Redesigning a minibinder for a response regulator receiver protein

The target is a response regulator receiver protein from Pseudomonadota, possibly a single domain of it: MAEPTIEARMQRRYILMTTDQDMLARFRALTPEGWTAVVVTDLEDLGAWNEVLLHRFLVMDLDEFDAFDPLDVIRILRREHQINIPVFCFGGDEDIQDEMRLARADRFFSREEMLEMLPRFFEQYRWGE

The starting design is a 65-residue minibinder: MSLAEKFQKLIRDYYESQLELFEELANGDDGYFKNEEDAREYLRAIERQLRAMERQLEELKREEQ

Predicted starting complex, target first:
Amino acid sequence: MAEPTIEARMQRRYILMTTDQDMLARFRALTPEGWTAVVVTDLEDLGAWNEVLLHRFLVMDLDEFDAFDPLDVIRILRREHQINIPVFCFGGDEDIQDEMRLARADRFFSREEMLEMLPRFFEQYRWGE
Amino acid sequence: MSLAEKFQKLIRDYYESQLELFEELANGDDGYFKNEEDAREYLRAIERQLRAMERQLEELKREEQ
Repeated sequence: MAEPTIEARMQRRYILMTTDQDMLARFRALTPEGWTAVVVTDLEDLGAWNEVLLHRFLVMDLDEFDAFDPLDVIRILRREHQINIPVFCFGGDEDIQDEMRLARADRFFSREEMLEMLPRFFEQYRWGE
Repeated sequence: MSLAEKFQKLIRDYYESQLELFEELANGDDGYFKNEEDAREYLRAIERQLRAMERQLEELKREEQ
């Protein structure tokens, strides 16, 4: 398999999976210079699956059912492609959160908690510099 | 800082951030890892990426000489 380039590994990008327009505006406002929020509802829109690996983390809205199925997304990501980037989830009820945890999503937040934690993740996954 | 120095720091920060998350998941009450082998496989994935980046760093250093 071809390895990603060093330049690609240095880019600060995260995947944002939600169609909630208020949340998108809030994420955009919180995303600092030098970072890119890559907004998709289908991970295949990123191109090759090794491009997904190059993102520092993935943020997923668990209240989203029409645009994508969170369980299908996480299962394909983890089981089929064995990609271990951090997956941070917001919203949803206890049942979907439990299923996502079993499928290897990593952290769970309310909507407001996700926004409060996001600046810490930008620092934690900044890498380099 | 040279590109090699920046990339070396990135590799260290990658490893530290991934280990921090691993420890949080392993020490949580959620039962994230089903058994010891499951946790070991998680760590192997981190180590594979680490080794891949270390090989790229070595190659970069040779090219910069």

The site runs from a helical patch formed by the target's Ile6, Arg9 and Met10, past Trp127 and Pro86, to a charged stretch containing Arg104, Asp106 and Arg107. The binder covers it with two helices and their connecting loop. Each mutant carries substitutions made in the current lead, the best binder design so far. All structures and outcomes here are computed, and none has been confirmed by experiment.

The first mutant has glutamate in place of Gln49 and valine in place of Leu50. It is predicted to bind as effectively as the starting design. Gln49 hydrogen-bonds to the target's Arg9 and touches its Leu53, while glutamate makes only a salt bridge to that arginine, perhaps an even trade. Position 50 has no steady contact either way. Neither substitution is kept.

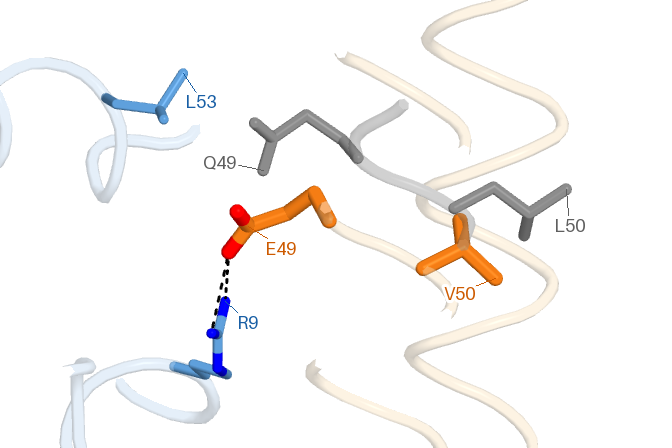
Glutamate in place of Gln49 and valine in place of Leu50, with old side chains gray, new ones orange, and target Arg9 and Leu53 blue. Only one of the repeated predictions is pictured each time, with dashes for its possible hydrogen bonds; the description keeps to bonds found in a majority of the models.

With phenylalanine in place of Leu10 and tryptophan in place of Asp38, the predicted affinity improves. Phenylalanine keeps leucine's contacts with target Met10 and Trp127 and also reaches Arg9, while the binder's Phe7 now meets target Met10. Trp38 lies against target Arg104, replacing a salt bridge. The larger aromatic surfaces may fill the interface better, though either could be responsible. This becomes the current lead.

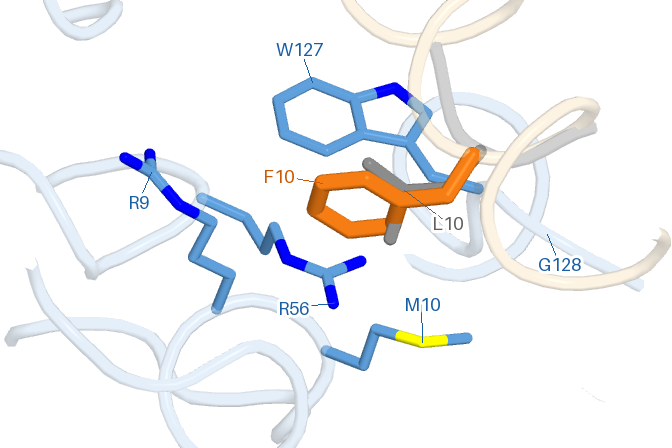
Phenylalanine in place of Leu10, beside target Arg9, Met10 and Trp127.

For the mutant with tryptophan in place of Phe7 and glutamate in place of Trp38, we'd expect weaker binding than the current lead's. Trp7 touches the same target residues as phenylalanine, Ile6, Arg9 and Met10, so its bulk finds no new partner. Glu38 loses contact with target Arg104 despite their opposite charges, which may contribute to the decline. The mutant is dropped.

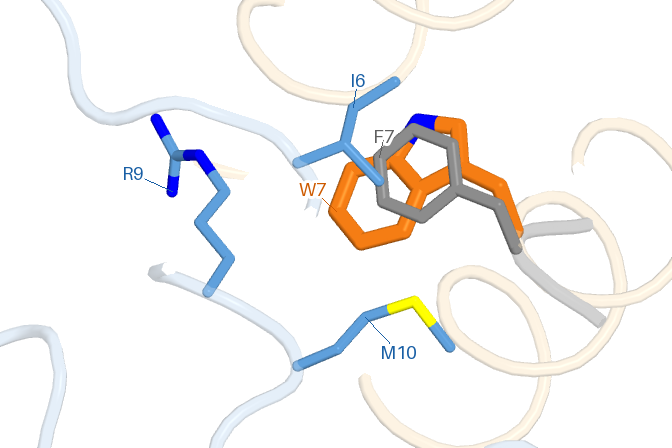
Tryptophan in place of Phe7, with target Ile6, Arg9 and Met10.

Next come arginine in place of Lys6 and histidine in place of Gln18. Modelled affinity stands above that of the current lead. Arg6 settles against target Met10, which lysine only grazes. Where glutamine merely brushes target Asn84, His18 rests against the target's Pro86 and Trp127, plausibly because a flat ring fits well beside other rings. The binder's Asp13 also gains a backbone hydrogen bond to target Trp127. Both substitutions are carried forward.

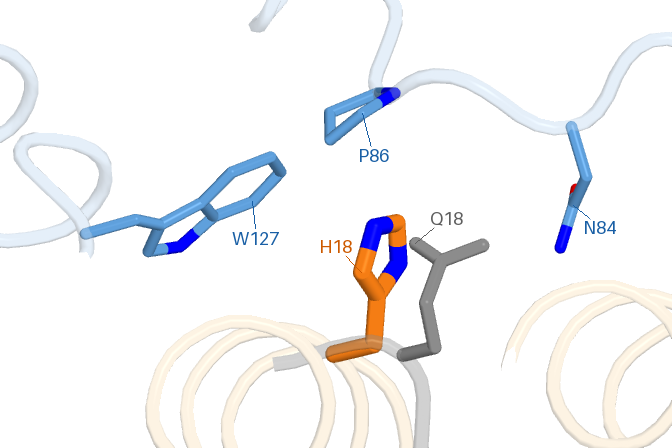
Histidine in place of Gln18, near target Asn84, Pro86 and Trp127.

According to the structural model, putting leucine in place of Phe7 and alanine in place of Phe10 decreases binding. Leu7 keeps target Ile6 but loses Arg9 and Met10, and Ala10 no longer reaches target Arg9. The binder's Ser17 and His18 also lose packing against target Trp127. Smaller side chains seem to leave this surface underfilled, and the current lead stays.

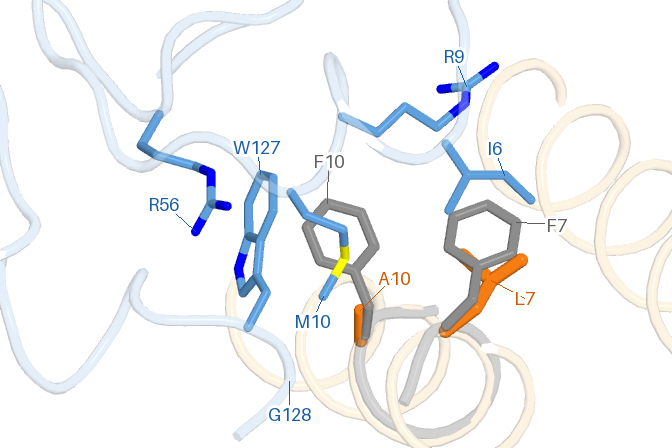
Leucine in place of Phe7 and alanine in place of Phe10, with target Ile6, Arg9, Met10 and Trp127.

With methionine in place of Leu3 and glutamine in place of Phe7, the predicted grip on the target is looser than before. Met3 firms up a glancing contact with target Met10, but Gln7 retains only target Ile6. A flexible polar side chain is probably a poor stand-in for a ring spanning this patch. Neither substitution is kept.

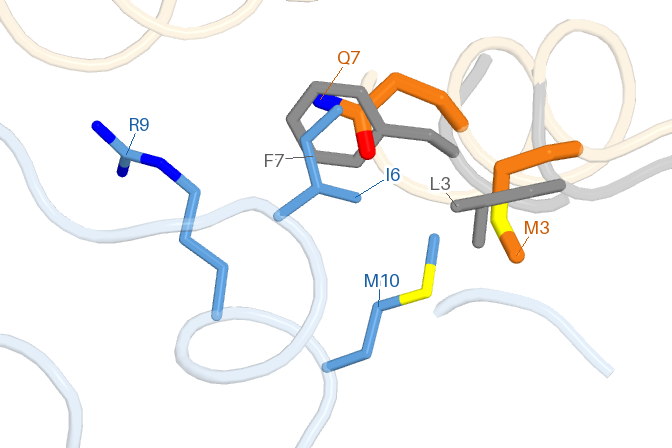
Methionine in place of Leu3 and glutamine in place of Phe7, facing target Ile6, Arg9 and Met10.

A mutant with lysine in place of Leu21 and glutamate in place of Ala45 is computed to be an equally effective binder. Leucine lies against target Pro86, Asp106 and Arg107. Lysine instead forms a salt bridge to target Asp106 and a hydrogen bond to the Asn84 backbone, but approaches the target's positive Arg78. Glu45 loosens alanine's contact with target Asn84, and the binder's Ser17 loses its hydrogen bond to target Trp127. Gains and losses may cancel, and the current lead is unchanged.

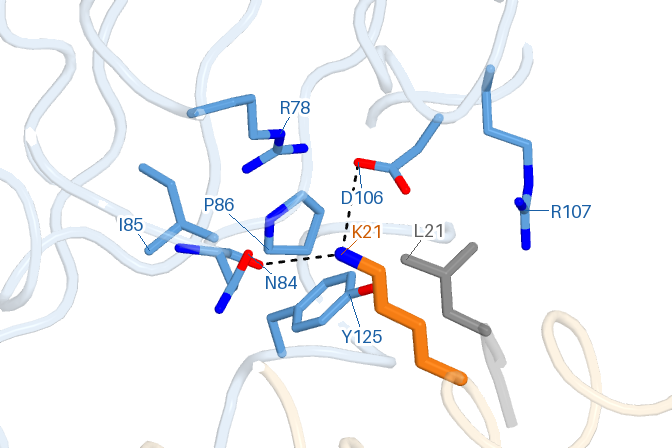
Lysine in place of Leu21, among target Arg78, Asn84, Pro86 and Asp106.

With threonine in place of Ser17 and arginine in place of Tyr42, the computed affinity improves. Threonine adds a methyl group while preserving serine's contacts with target Tyr125 and Trp127, including the hydrogen bond. Arg42 exchanges tyrosine's contact with target Asn84 for a salt bridge to Asp106, which may outweigh its closeness to the target's Arg78 and Arg104. The binder's Trp38 also reaches target Leu102. The pair enters the current lead, though their separate effects are unknown.

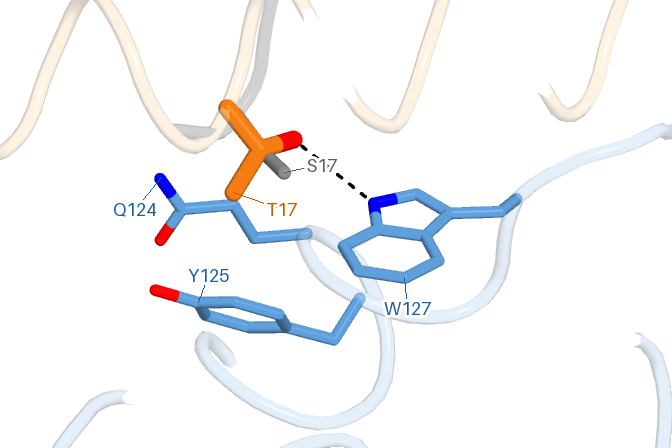
Threonine in place of Ser17, beside target Gln124, Tyr125 and Trp127.

For lysine in place of Ala39 and leucine in place of Ala45, we'd expect binding on par with the current lead's. Position 39 has no lasting target contact before or after. Leu45 keeps target Asn84 and adds Gln82, while the binder's Arg55 loses its salt bridge to target Glu3. The extra reach brings no net benefit, and both alanines stay.

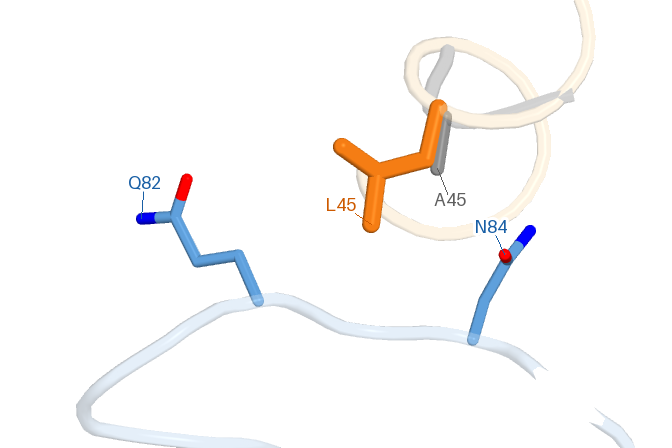
Leucine in place of Ala45, with target Gln82 and Asn84.

Leucine in place of Ala45 returns, now with valine in place of Ile46. Predicted affinity stands below that of the current lead. Leu45 again meets target Gln82 and Asn84, and Val46 skims the latter, where isoleucine has no steady contact. Elsewhere, the binder's His18, Leu25 and Trp38 lose target Trp127, Asp106 and Leu102, respectively. Since the previous mutant tolerates Leu45, suspicion falls on the loss of Ile46, which may support the binder's own fold. The mutant is set aside.

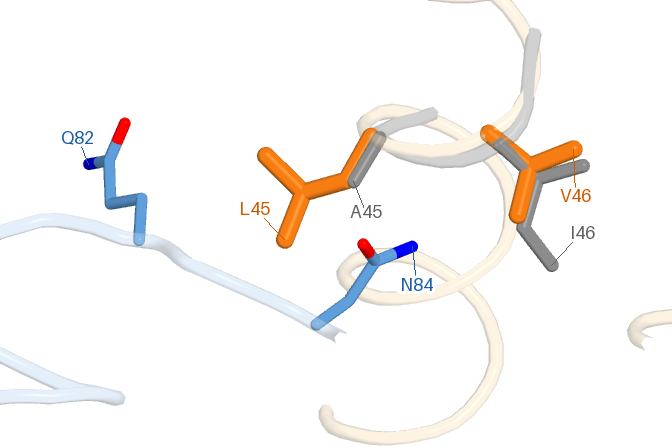
Leucine in place of Ala45 and valine in place of Ile46, near target Gln82 and Asn84.

In the model, putting valine in place of Leu3 and threonine in place of Leu21 decreases binding. Position 3 gives up only faint contacts. Thr21 gains a hydrogen bond to target Tyr125 but abandons the target's Pro86, Asp106 and Arg107, and the binder's His18 loses that proline too. Given the earlier tolerance of lysine, reach may matter more than strict hydrophobicity at position 21. Both leucines stay.

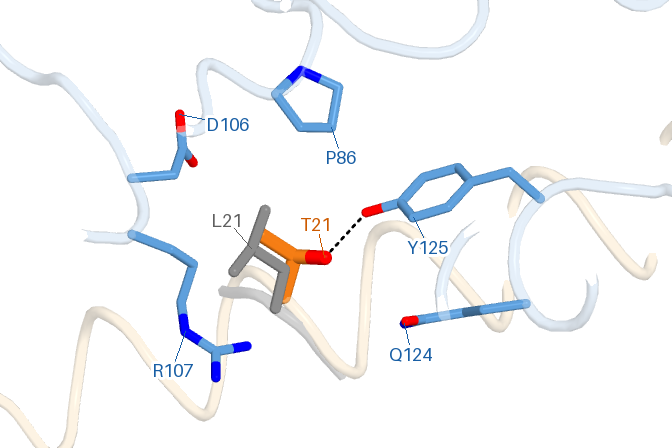
Threonine in place of Leu21, among target Pro86, Asp106, Arg107 and Tyr125.

With glutamate in place of Asp13 and threonine in place of Asp30, the modelled grip is no tighter or looser than before. Glu13 preserves aspartate's contacts with target Trp127 and Gly128 and adds a backbone hydrogen bond to the tryptophan. Thr30 sits more firmly against target Arg101, but the binder's Arg55 loses its salt bridge to target Glu3. These small shifts appear to balance, and neither substitution is adopted.

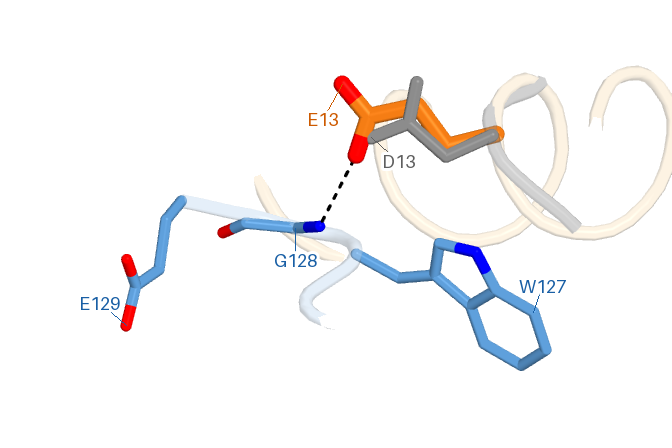
Glutamate in place of Asp13, beside target Trp127, Gly128 and Glu129.

The mutant with glutamate in place of Leu25 and arginine in place of Glu41 is predicted to be a weaker binder. Leu25 rests against target Asp106, so glutamate there brings negative charges together. Arg41 forfeits a salt bridge to target Arg104 for a passing contact with target Arg79. Both changes look electrostatically unfavorable, and the current lead stands.

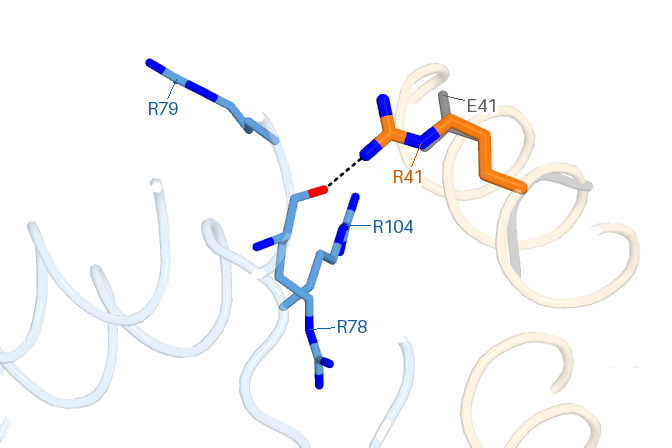
Arginine in place of Glu41, with target Arg78, Arg79 and Arg104.

With aspartate in place of Glu41 and leucine in place of Arg42, the predicted affinity declines sharply. The salt bridges to target Arg104 and Asp106 both disappear. Asp41 instead touches target Gln82, and Leu42 meets target Gln82 and Asn84. The binder's Trp38 moves from target Leu102 to Arg79, and its His18 and Leu25 lose contacts too, suggesting that the charged pair helps hold the whole binder in position. The mutant is discarded.

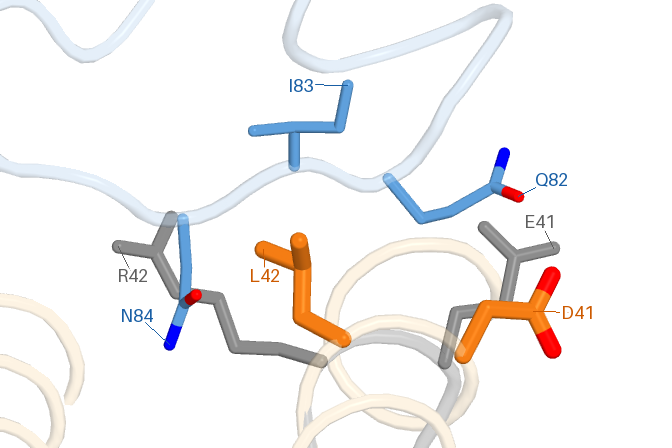
Aspartate in place of Glu41 and leucine in place of Arg42, near target Gln82, Ile83 and Asn84, with the old binder overlaid on the new pose.

For glutamate in place of Lys9 and leucine in place of Asp13, we'd expect binding to match the current lead's. Glu9 lets go of target Gly128 and Glu129. Leu13 still leans on target Trp127 but lacks aspartate's hydrogen bond to the Gly128 backbone. Contacts with the very end of the target chain therefore seem dispensable. The current lead is retained.

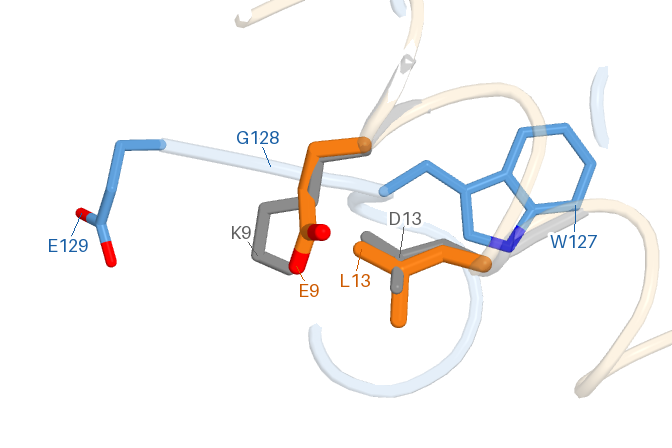
Glutamate in place of Lys9 and leucine in place of Asp13, with target Trp127, Gly128 and Glu129.

With lysine in place of Arg6 and lysine in place of His18, computed affinity falls below that of the current lead. At position 6, either side chain now only grazes target Met10 and Gly128. Lys18 makes just fleeting contact with target Pro86 and Trp127, where histidine sits snugly, and the binder's Glu41 loses its salt bridge to target Arg104. The missing ring is the likelier cause, though it is not tested alone. Neither substitution is kept.

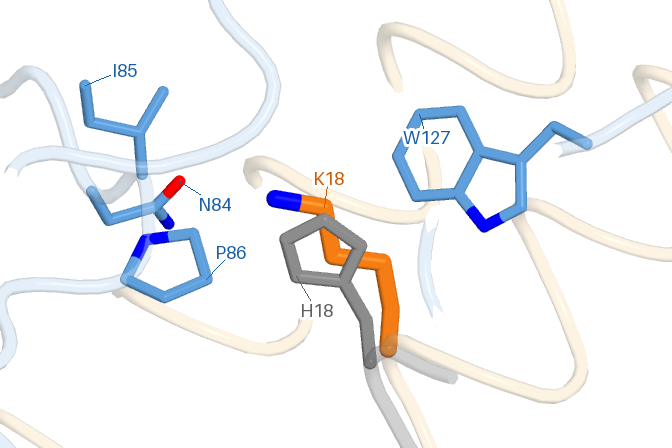
Lysine in place of His18, near target Asn84, Ile85, Pro86 and Trp127.

Putting glycine in place of Phe10 and asparagine in place of Tyr32 decreases binding, according to the model. Lacking a side chain, Gly10 loses target Arg9 and Met10 and scarcely reaches Trp127. Asn32 still touches target Arg104 but loses tyrosine's hydrogen bonds to that residue's backbone and to target Asp106, probably because it is too short. Either loss could explain the result, and the mutant is dropped.

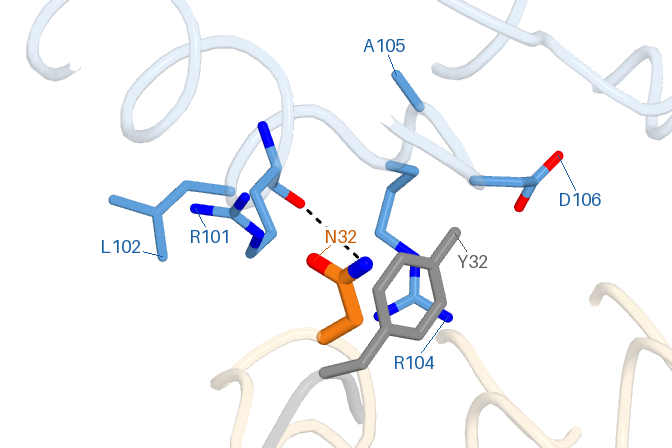
Asparagine in place of Tyr32, beside target Arg101, Arg104 and Asp106.

The best design overall combines phenylalanine in place of Leu10, tryptophan in place of Asp38, arginine in place of Lys6, histidine in place of Gln18, threonine in place of Ser17 and arginine in place of Tyr42. It is predicted to bind far better than the starting design, and its interface is modelled with confidence.

Its sequence is: MSLAERFQKFIRDYYETHLELFEELANGDDGYFKNEEWARERLRAIERQLRAMERQLEELKREEQ

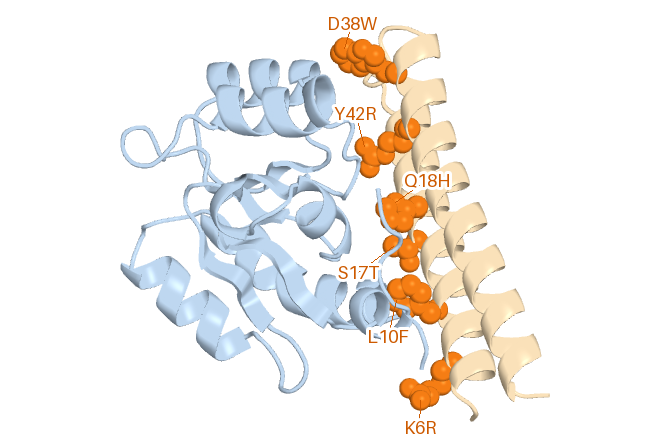
The whole final complex, with the target pale blue, the binder pale orange and side chains that differ from the start as orange spheres.

Against this target, the predictions favor rings along the binder's first helix: phenylalanines at positions 7 and 10 to cover target Ile6, Arg9, Met10 and Trp127, and histidine at 18 against target Pro86 and Trp127. Position 17 suits a small hydroxyl-bearing side chain that hydrogen-bonds to the same tryptophan, and position 21 suits one long enough to reach target Asp106.

At the charged end, they favor binder Glu41 paired with target Arg104 and binder Arg42 paired with target Asp106, supported by hydrogen bonds from the binder's Tyr32 and packing from its Leu25 and Trp38. Binder positions 9, 13, 30, 39 and 49 look more forgiving.

Because the substitutions come in pairs, these preferences remain inferences. The predictions argue against shrinking the binder's phenylalanines or Tyr32, shortening its Leu21 or Ile46, putting an acid beside target Asp106 and, most strongly, giving up the salt bridges from positions 41 and 42 together.